The target was a carrier domain-containing protein from Rhodanobacteraceae, possibly a single domain of it, with this sequence: MTEPQSIDAIRDQVFAIIAKQAKIDVATIRNDSTLKDLGVASLDAIEVIFDIEEHFDIHFPDQGTNFDTDTVQHLIDAVVAAQAAGGEGGAQ

The starting binder was a nanobody: QLQLVESGGGLVQAGGSMRLSCAASGSYDFTYMGWHRQAPGKQRELVAAIYGEVIGYDDSVKGRFTISRDNTKNTVYLQMNSLKVEDTAVYYCARRARDLPPRRYWGQGTQVTVSS

Co-folded model of the target and the binder:
């Protein structure tokens, strides 16, 4: 059974990707965490971004990623926005 | 179609320098350019990358390696100084582009061998 992706499902998947790359317990991640606060160095943050893009089959917007100030919520919002744009682009 | 060609590898003495080049065929909206390496018996690891305006390096190469790009030549470079035997590996360039599927595209690799 295929269900629409919920924001909670997207968050859980983003958390899992970050936890895997940062080698941390997923339970320590919060929506307002920054990648820097979670100990994700700039190089590892690039890998997180790519894993998210590949997992969801999306391209993030052309704003560039600020690894020092990007929150996990920002990443979740970007996934939601990219998926919505893809759906609307295809339908419109 | 995108083709990435690495060049500049070879044999070098420890303490020496070498510059790798990665030329891309075609006109693409590249958002990522990176260098990875794979030593014998080890997993491929990211060494240096440009993502937008951000540049990052693995701790093992900071201060010794410099990644740069020349957009007019569609080429990315890795300047490697103060080379160590443990830098011996096949070096691969990788790129991502906004106008291609969201995945990394790889070159064929170039061997770098550092002798003591």
């Amino acid at each position: 059974m295929t269900e629409p992706q919920s924001i909670d499902a997207i968050r859980d998947q983003v958390f899992a990707i970050i936890a895997k790359q940062a080698k941390i317990d997923v339970a320590t991640i919060r929506n307002d965490s920054t990648l820097k606060d979670l100990g994700v160095a700039s190089l590892d943050a690039i890998e997180v971004i790519f894993d998210i893009e590949e997992h969801f089959d999306i391209h993030f917007p052309d704003q560039g990623t600020n690894f020092d100030t990007d929150t996990v919520q920002h990443l979740i919002d970007a996934v939601v926005a990219a998926q919505a744009a893809g759906g609307e682009g295809g339908a419109q | 179609q995108l083709q990435l060609v690495e060049s500049g590898g070879g044999l070098v003495q420890a303490g020496g320098s070498m510059r790798l080049s990665c030329a891309a065929s075609g006109s693409y909206d590249f958002t990522y350019m990176g260098w990875h390496r794979q030593a014998p018996g080890k997993q491929r690891e990211l060494v240096a990358a440009i993502y937008g305006e951000v540049i990052g390096y693995d701790d093992s190469v900071k201060g010794r390696f410099t990644i740069s790009r020349d957009n007019t030549k569609n080429t990315v470079y890795l300047q490697m100084n103060s080379l160590k035997v443990e830098d011996t590996a096949v070096y691969y360039c990788a790129r991502r582009a906004r106008d291609l599927p969201p995945r990394r595209y790889w070159g064929q690799g170039t061997q770098v061998t550092v002798s003591s």

The site combined a helical stretch of the target, where Leu43, Ile46, Ile49 and Phe50 lay among the acidic Glu47, Glu53 and Glu54, with loop residues from Asp57 to Phe67. The nanobody's CDR1, CDR2 and framework Leu46 met mainly the hydrophobic residues, while CDR3 reached Phe50, the glutamates and the loop around His59. Numbering is sequential along each chain and follows no antibody scheme. All structures and binding effects described here were predicted by computation, and none was measured. Each design was made from, and compared with, the best one so far, called the reference.

The first design carried P102T in CDR3, where the proline had rested against the target's Asp57 and His59. Predicted affinity was lower. The variant could not be placed reliably on the target, so contacts offered no explanation, although the proline ring may have helped to shape CDR3.

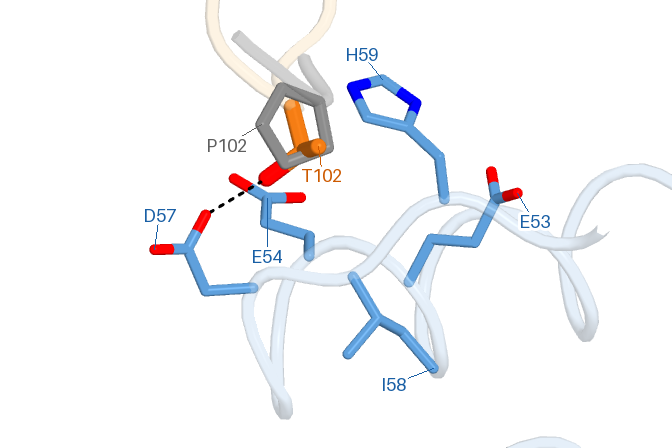
P102T near target Glu53, Glu54 and Asp57 to His59, with the old side chain in gray, the new one in orange and target residues in blue. These views use one predicted model apiece and draw its polar contacts as dashes; the discussion ignores those that don't recur across predictions.

R104K exchanged one cation for another in CDR3. The arginine had formed a salt bridge with target Glu47 and lain against Phe50. This design was superior by the score and became the reference. Lysine made the same contacts, which left the source of its advantage unclear.

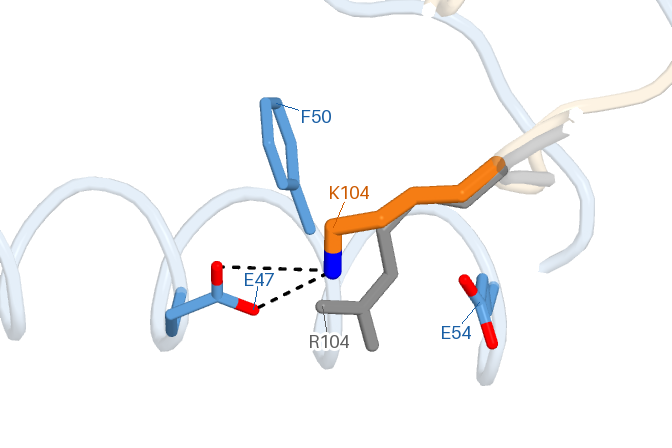
R104K beside target Glu47, Phe50 and Glu54.

R96S shortened a CDR3 residue that had touched target Phe50 and formed salt bridges with Glu53 and Glu54. The substitution was predicted to strengthen binding and was kept. Serine retained only the Phe50 contact, but elsewhere binder Tyr32 gained a hydrogen bond to target Glu47, and binder Ala49 met target Ile46. Less favorably, binder Tyr51 left Phe50, and binder Asp29 approached the like-charged target Asp62. Removing bulk may have allowed a fit against the helix that was worth more than the salt bridges.

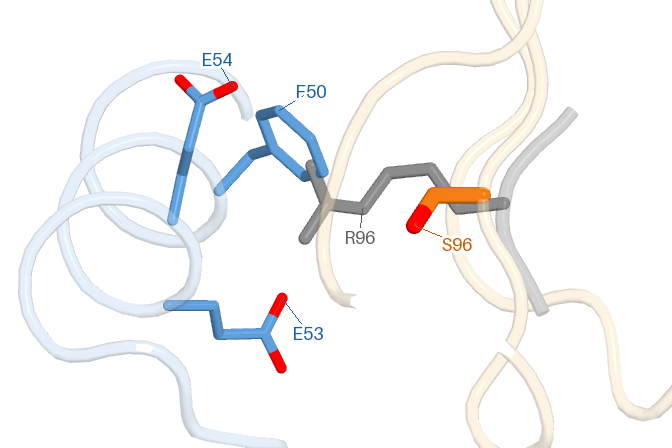
R96S with target Phe50, Glu53 and Glu54.

P102H replaced the CDR3 proline, which by then contacted target Glu53, Asp57, Ile58 and His59. The design was inferior by the score. Histidine hydrogen-bonded to Asp57 and His59, but backbone bonds from binder Arg98 to target Pro61 and from binder Leu100 to His59 were lost, as was the contact of binder Tyr51 with target Phe67. The new bonds apparently came at the expense of the surrounding fit.

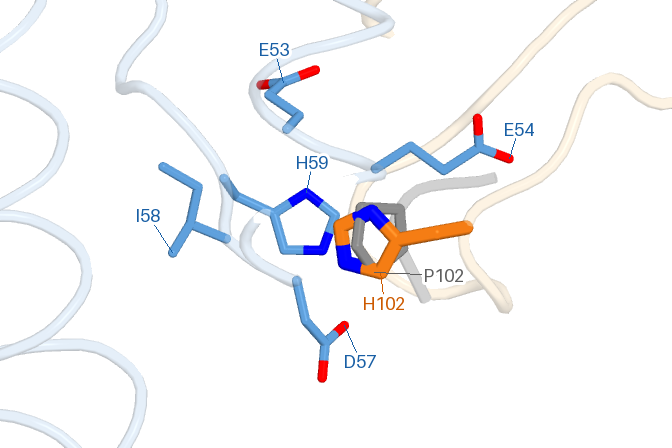
P102H with target Glu53, Glu54 and Asp57 to His59.

R98Y put an aromatic ring in CDR3, where arginine had lain along target His59, Pro61 and Asp62 and made backbone hydrogen bonds with His59, Phe60 and Pro61. It was predicted to weaken binding. Tyrosine preserved most of these interactions but lost those with Pro61, perhaps because a rigid ring followed the target loop less well than a flexible chain.

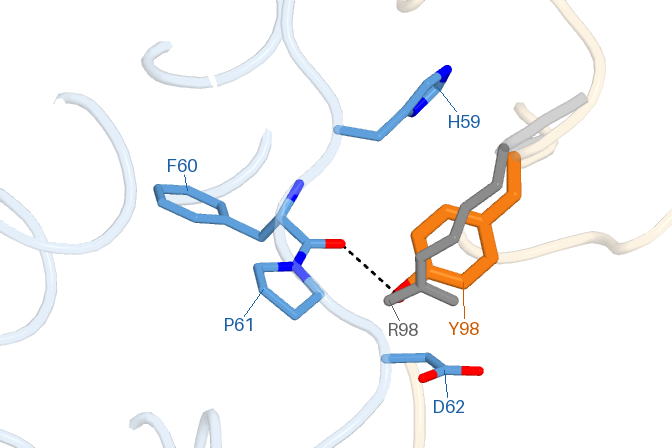
R98Y against the target loop from His59 to Asp62.

R98N placed a short amide at the same position facing the target loop. Predicted affinity was lower than for the reference. Asparagine only grazed target His59, and the neighboring contacts shifted: binder Asp99 took over the backbone bond to His59 from Leu100, which now leaned on target Ile58 and His59. The side chain was probably too short to stand in for arginine.

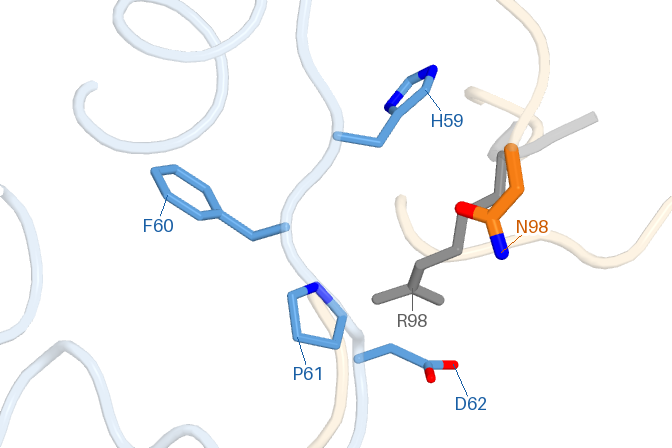
R98N with target His59, Phe60, Pro61 and Asp62.

In CDR1, Y32R replaced a tyrosine that had covered target Ile46 and Phe50 and hydrogen-bonded to Glu47. The design was far inferior by the score, and no dependable model of its complex emerged. Although a cation might seem suited to an acidic target, this position probably needed an aromatic face against the hydrophobic part of the helix.

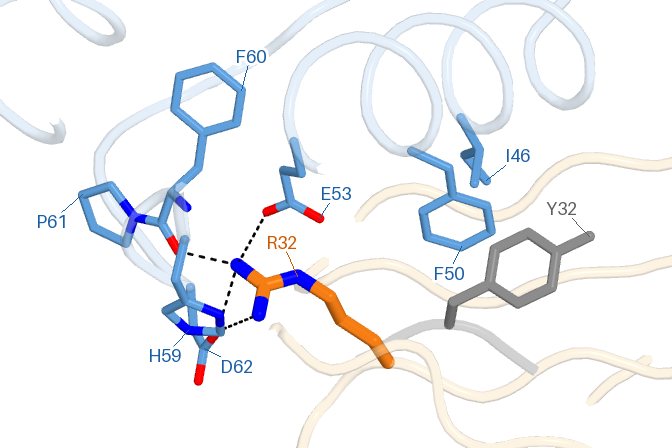
Y32R with target Ile46, Phe50, Glu53 and His59 to Asp62.

S96L introduced a branched hydrophobic side chain where the CDR3 serine had touched target Phe50. Predicted affinity was lower. Leucine met the same ring without finding another partner, and binder Arg98 lost its bond to the backbone of target Pro61. Since serine outperformed both arginine and leucine, small size seemed to matter more here than charge or hydrophobicity.

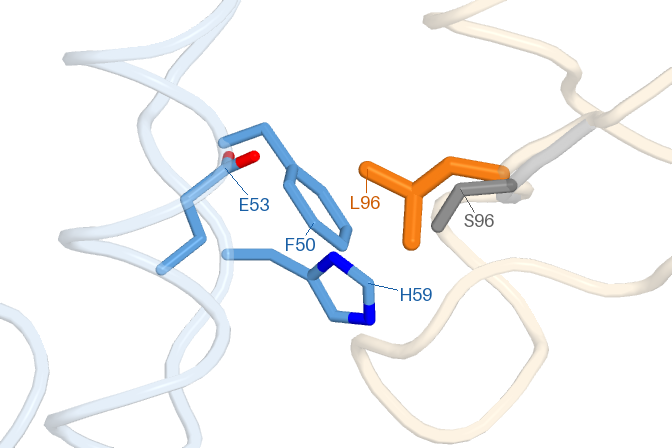
S96L with target Phe50, Glu53 and His59.

L100H and P102E were made together in CDR3. Leu100 had made a backbone hydrogen bond to target His59, and Pro102 had touched target Glu53 and Asp57 to His59. Predicted affinity was much lower, and the binding geometry was uncertain. Glutamate may have been repelled by the nearby target carboxylates, but the effects of the two substitutions could not be separated.

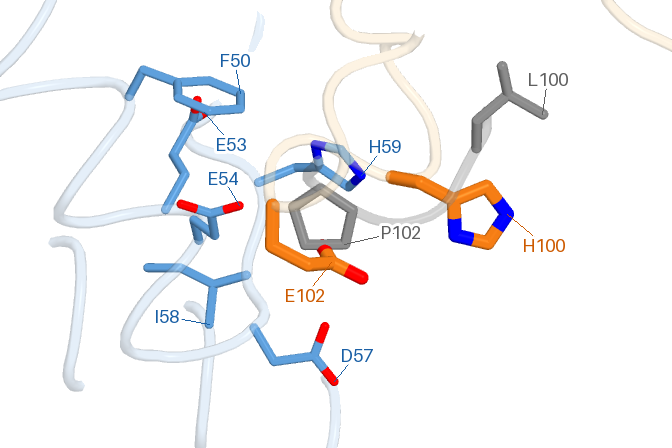
L100H and P102E, overlaid on the reference pose, with target Phe50, Glu53, Glu54 and Asp57 to His59.

G56L added a side chain in CDR2, where glycine had only brushed target Ser42, Leu43 and Ile46. The substitution was predicted to weaken binding. Leucine settled against these residues, and binder Asp58 reached target Leu43, but target Glu47 lost both its hydrogen bond with binder Tyr32 and its contact with binder Leu46. Filling the space may have displaced the binder from its seat on the helix.

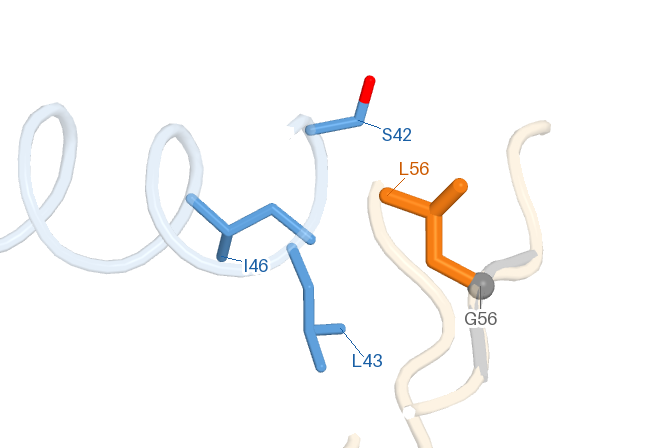
G56L beside target Ser42, Leu43 and Ile46, with the reference binder overlaid on the new pose.

The next design combined Y32W in CDR1 with V54M in CDR2. The tyrosine had engaged target Ile46, Glu47 and Phe50, and the valine had touched Ile46. Predicted affinity was higher, and both substitutions entered the reference. Tryptophan gave up Ile46 but kept the Glu47 hydrogen bond and the Phe50 contact, while methionine spanned target Ile46 and Phe67. In CDR3, Pro102 traded target Ile58 for Glu54, and Arg98 lost its bond to target Pro61. The indole preserved an aromatic hydrogen-bond donor and the methionine extended hydrophobic reach, so either or both could have supplied the gain.

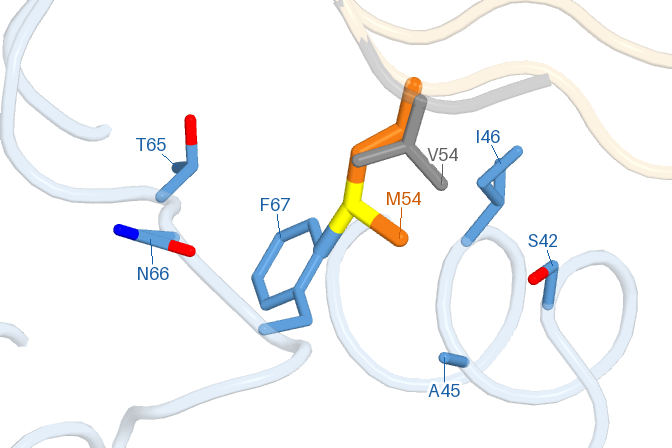
V54M with target Ser42, Ala45, Ile46 and Thr65 to Phe67.

A97L enlarged a CDR3 alanine that had made only marginal contact with target His59. This design was inferior by the score. Leucine remained just as peripheral, and binder Met54 picked up target Asp68. These contacts did not explain the loss.

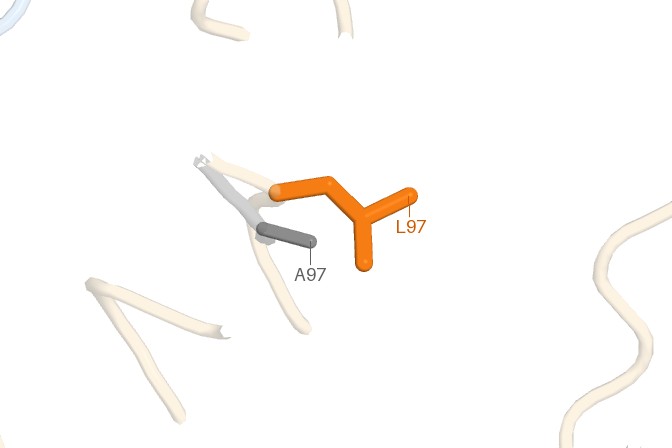
A97L, with no target residue near enough to be drawn.

P101K replaced the other CDR3 proline, which had scarcely reached target His59. Predicted affinity was essentially unchanged, and the reference was retained. Lysine also stayed at the edge of His59, which suggested that this position contributed little to recognition.

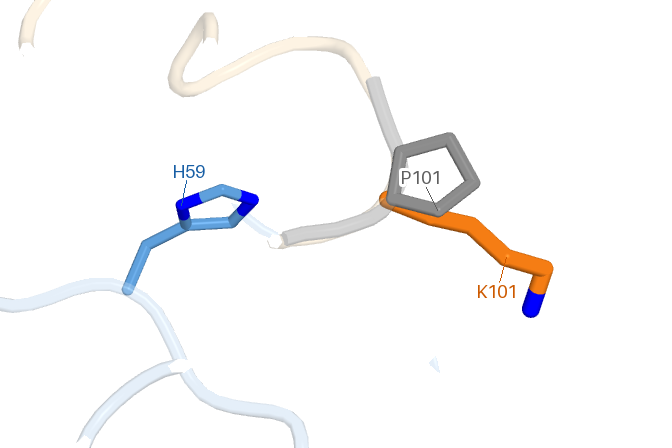
P101K near target His59.

R103Y and K104I together removed adjacent positive charges from CDR3. Arg103 had lain at the fringe of target Phe50 and Glu54, whereas Lys104 had paired with Glu47 and rested on Phe50. The combination was predicted to weaken binding greatly. Tyrosine remained at the fringe, and isoleucine kept Phe50 but could not form the salt bridge. Binder Trp32 also lost its bond to Glu47 while gaining contact with target Ile46. Depriving the carboxylate of these partners was a plausible cause, although neither substitution was tested alone.

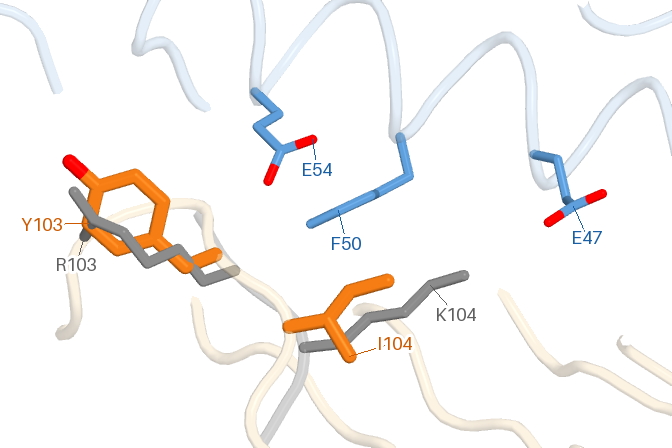
R103Y and K104I with target Glu47, Phe50 and Glu54.

Y51W enlarged a CDR2 ring that had contacted target Ile46, Ile49 and Glu53 and hydrogen-bonded to the glutamate. By the score the design was comparable to the reference, and it was not adopted. Tryptophan kept those interactions and extended to target Phe60, Asp62 and Phe67, while binder Thr31 met target Asp62 and binder Met54 met target Asp68. Why the broader footprint brought no benefit was not evident.

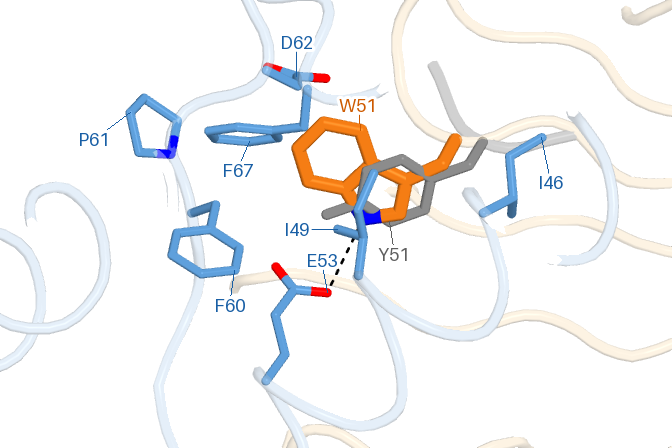
Y51W among target Ile46, Ile49, Glu53, Phe60 to Asp62 and Phe67.

K104R restored the original residue where lysine had engaged target Glu47 and Phe50. Predicted affinity was about the same, so lysine stayed. Arginine reproduced both interactions, although binder Pro102 lost touch with target Glu54. In this background, the positive charge apparently mattered more than which residue carried it.

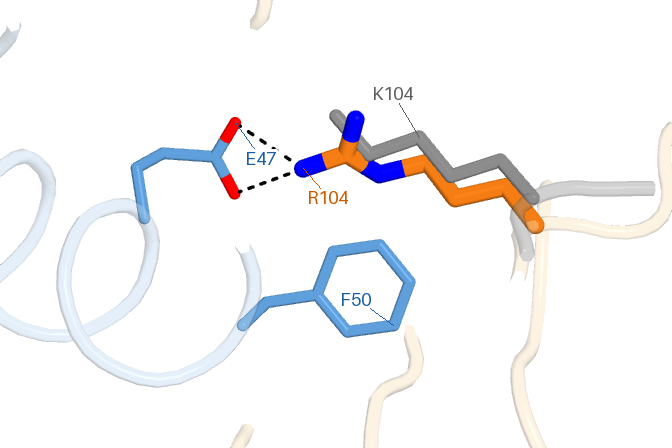
K104R beside target Glu47 and Phe50.

A97T placed a polar, branched residue at the CDR3 alanine bordering target His59. It was predicted to weaken binding. The backbones of binder Thr97 and Asp99 now bonded to His59, while binder Leu100 lost its own bond and lay against target Ile58 and His59. A similar shift had accompanied R98N. As leucine had also fared worse at position 97, larger residues there may have disturbed the conformation of CDR3.

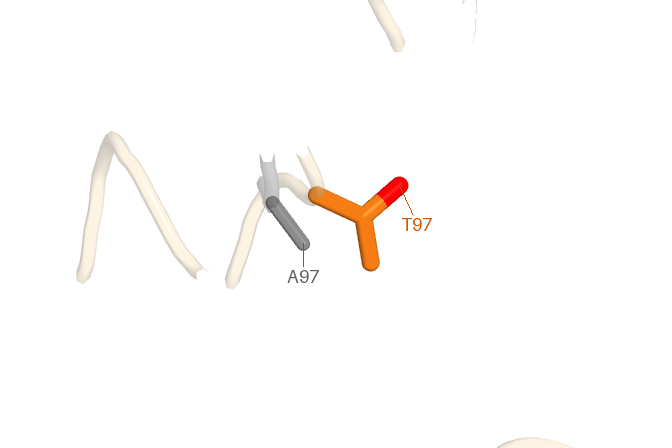
A97T, with no target residue close enough to appear.

G56F set an aromatic ring at the CDR2 glycine, which had lightly touched target Ser42, Leu43 and Ile46. Predicted affinity was far lower. Phenylalanine contacted Ser42 and Ile46, but binder Trp32 lost its bond to target Glu47, and binder Tyr51 and Met54 lost their packing against target Glu53 and Ile46, respectively. As with leucine, added bulk seemed to wedge apart neighboring contacts, and the larger residue cost more.

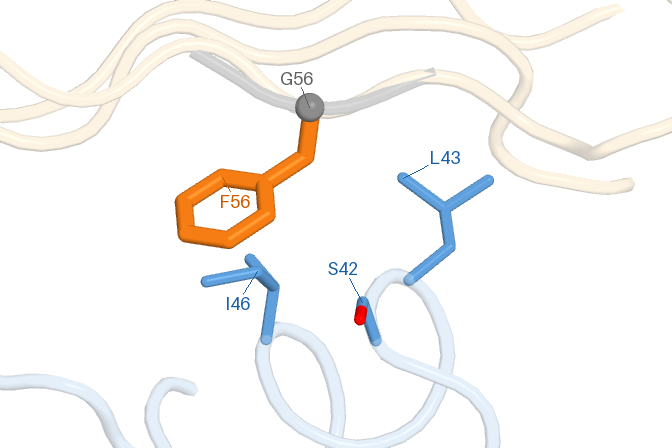
G56F beside target Ser42, Leu43 and Ile46, with the reference binder superimposed on the new pose.

R98M removed the charge from the CDR3 arginine, which had lain against target His59, made backbone hydrogen bonds with His59 and Phe60, and formed a salt bridge with Asp62. The design was roughly equivalent by the score, and arginine was retained. Methionine kept only the His59 interactions, while binder Met54 gained target Asp68. Taken with the tyrosine and asparagine designs, this implied that length and flexibility mattered more than charge at position 98.

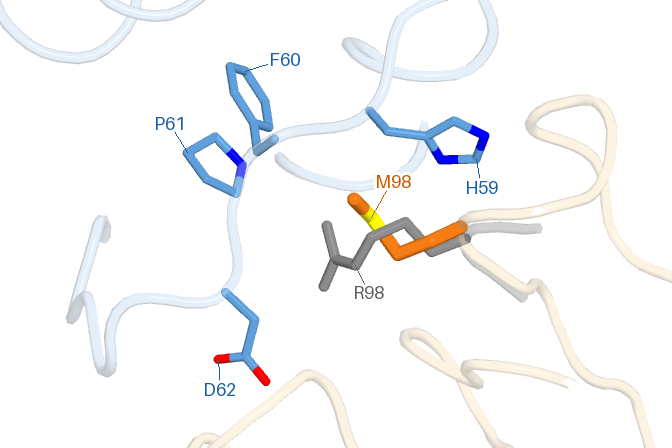
R98M along target His59, Phe60, Pro61 and Asp62.

The best design overall carried Y32W, V54M, R96S and R104K. Its predicted affinity was far higher than that of the starting nanobody, and its interface was modelled with moderate confidence. Its sequence was: QLQLVESGGGLVQAGGSMRLSCAASGSYDFTWMGWHRQAPGKQRELVAAIYGEMIGYDDSVKGRFTISRDNTKNTVYLQMNSLKVEDTAVYYCARSARDLPPRKYWGQGTQVTVSS

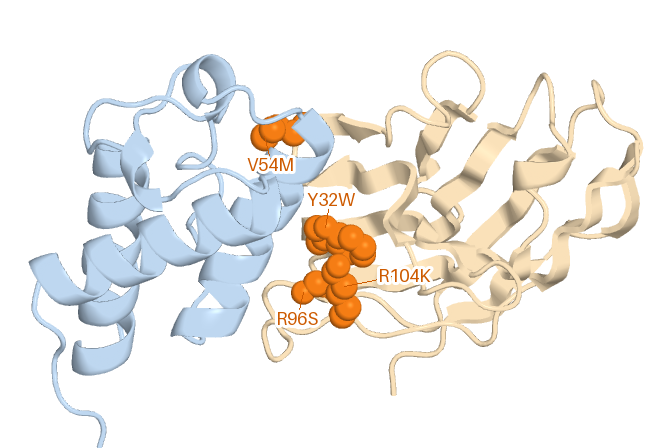
The final complex, with the target in pale blue, the binder in pale orange and the side chains that differ from the start as orange spheres.

The predictions favored a binder that covered target Ile46 and Phe50 while giving target Glu47 polar partners. On the binder, this meant an aromatic hydrogen-bond donor at position 32, lysine or arginine at 104, and tyrosine or tryptophan at 51, supported by hydrophobic contacts from Leu46, Ala49 and Met54. Along the target loop, they favored a long, flexible side chain at binder position 98, proline at 102, and backbone hydrogen bonds from 98 and 100 to target His59. Small residues were preferred at binder positions 56, 96 and 97, namely glycine, serine and alanine. The predictions disfavored bulk at those positions, arginine at 32, replacement of Pro102, and joint removal of the charges at 103 and 104.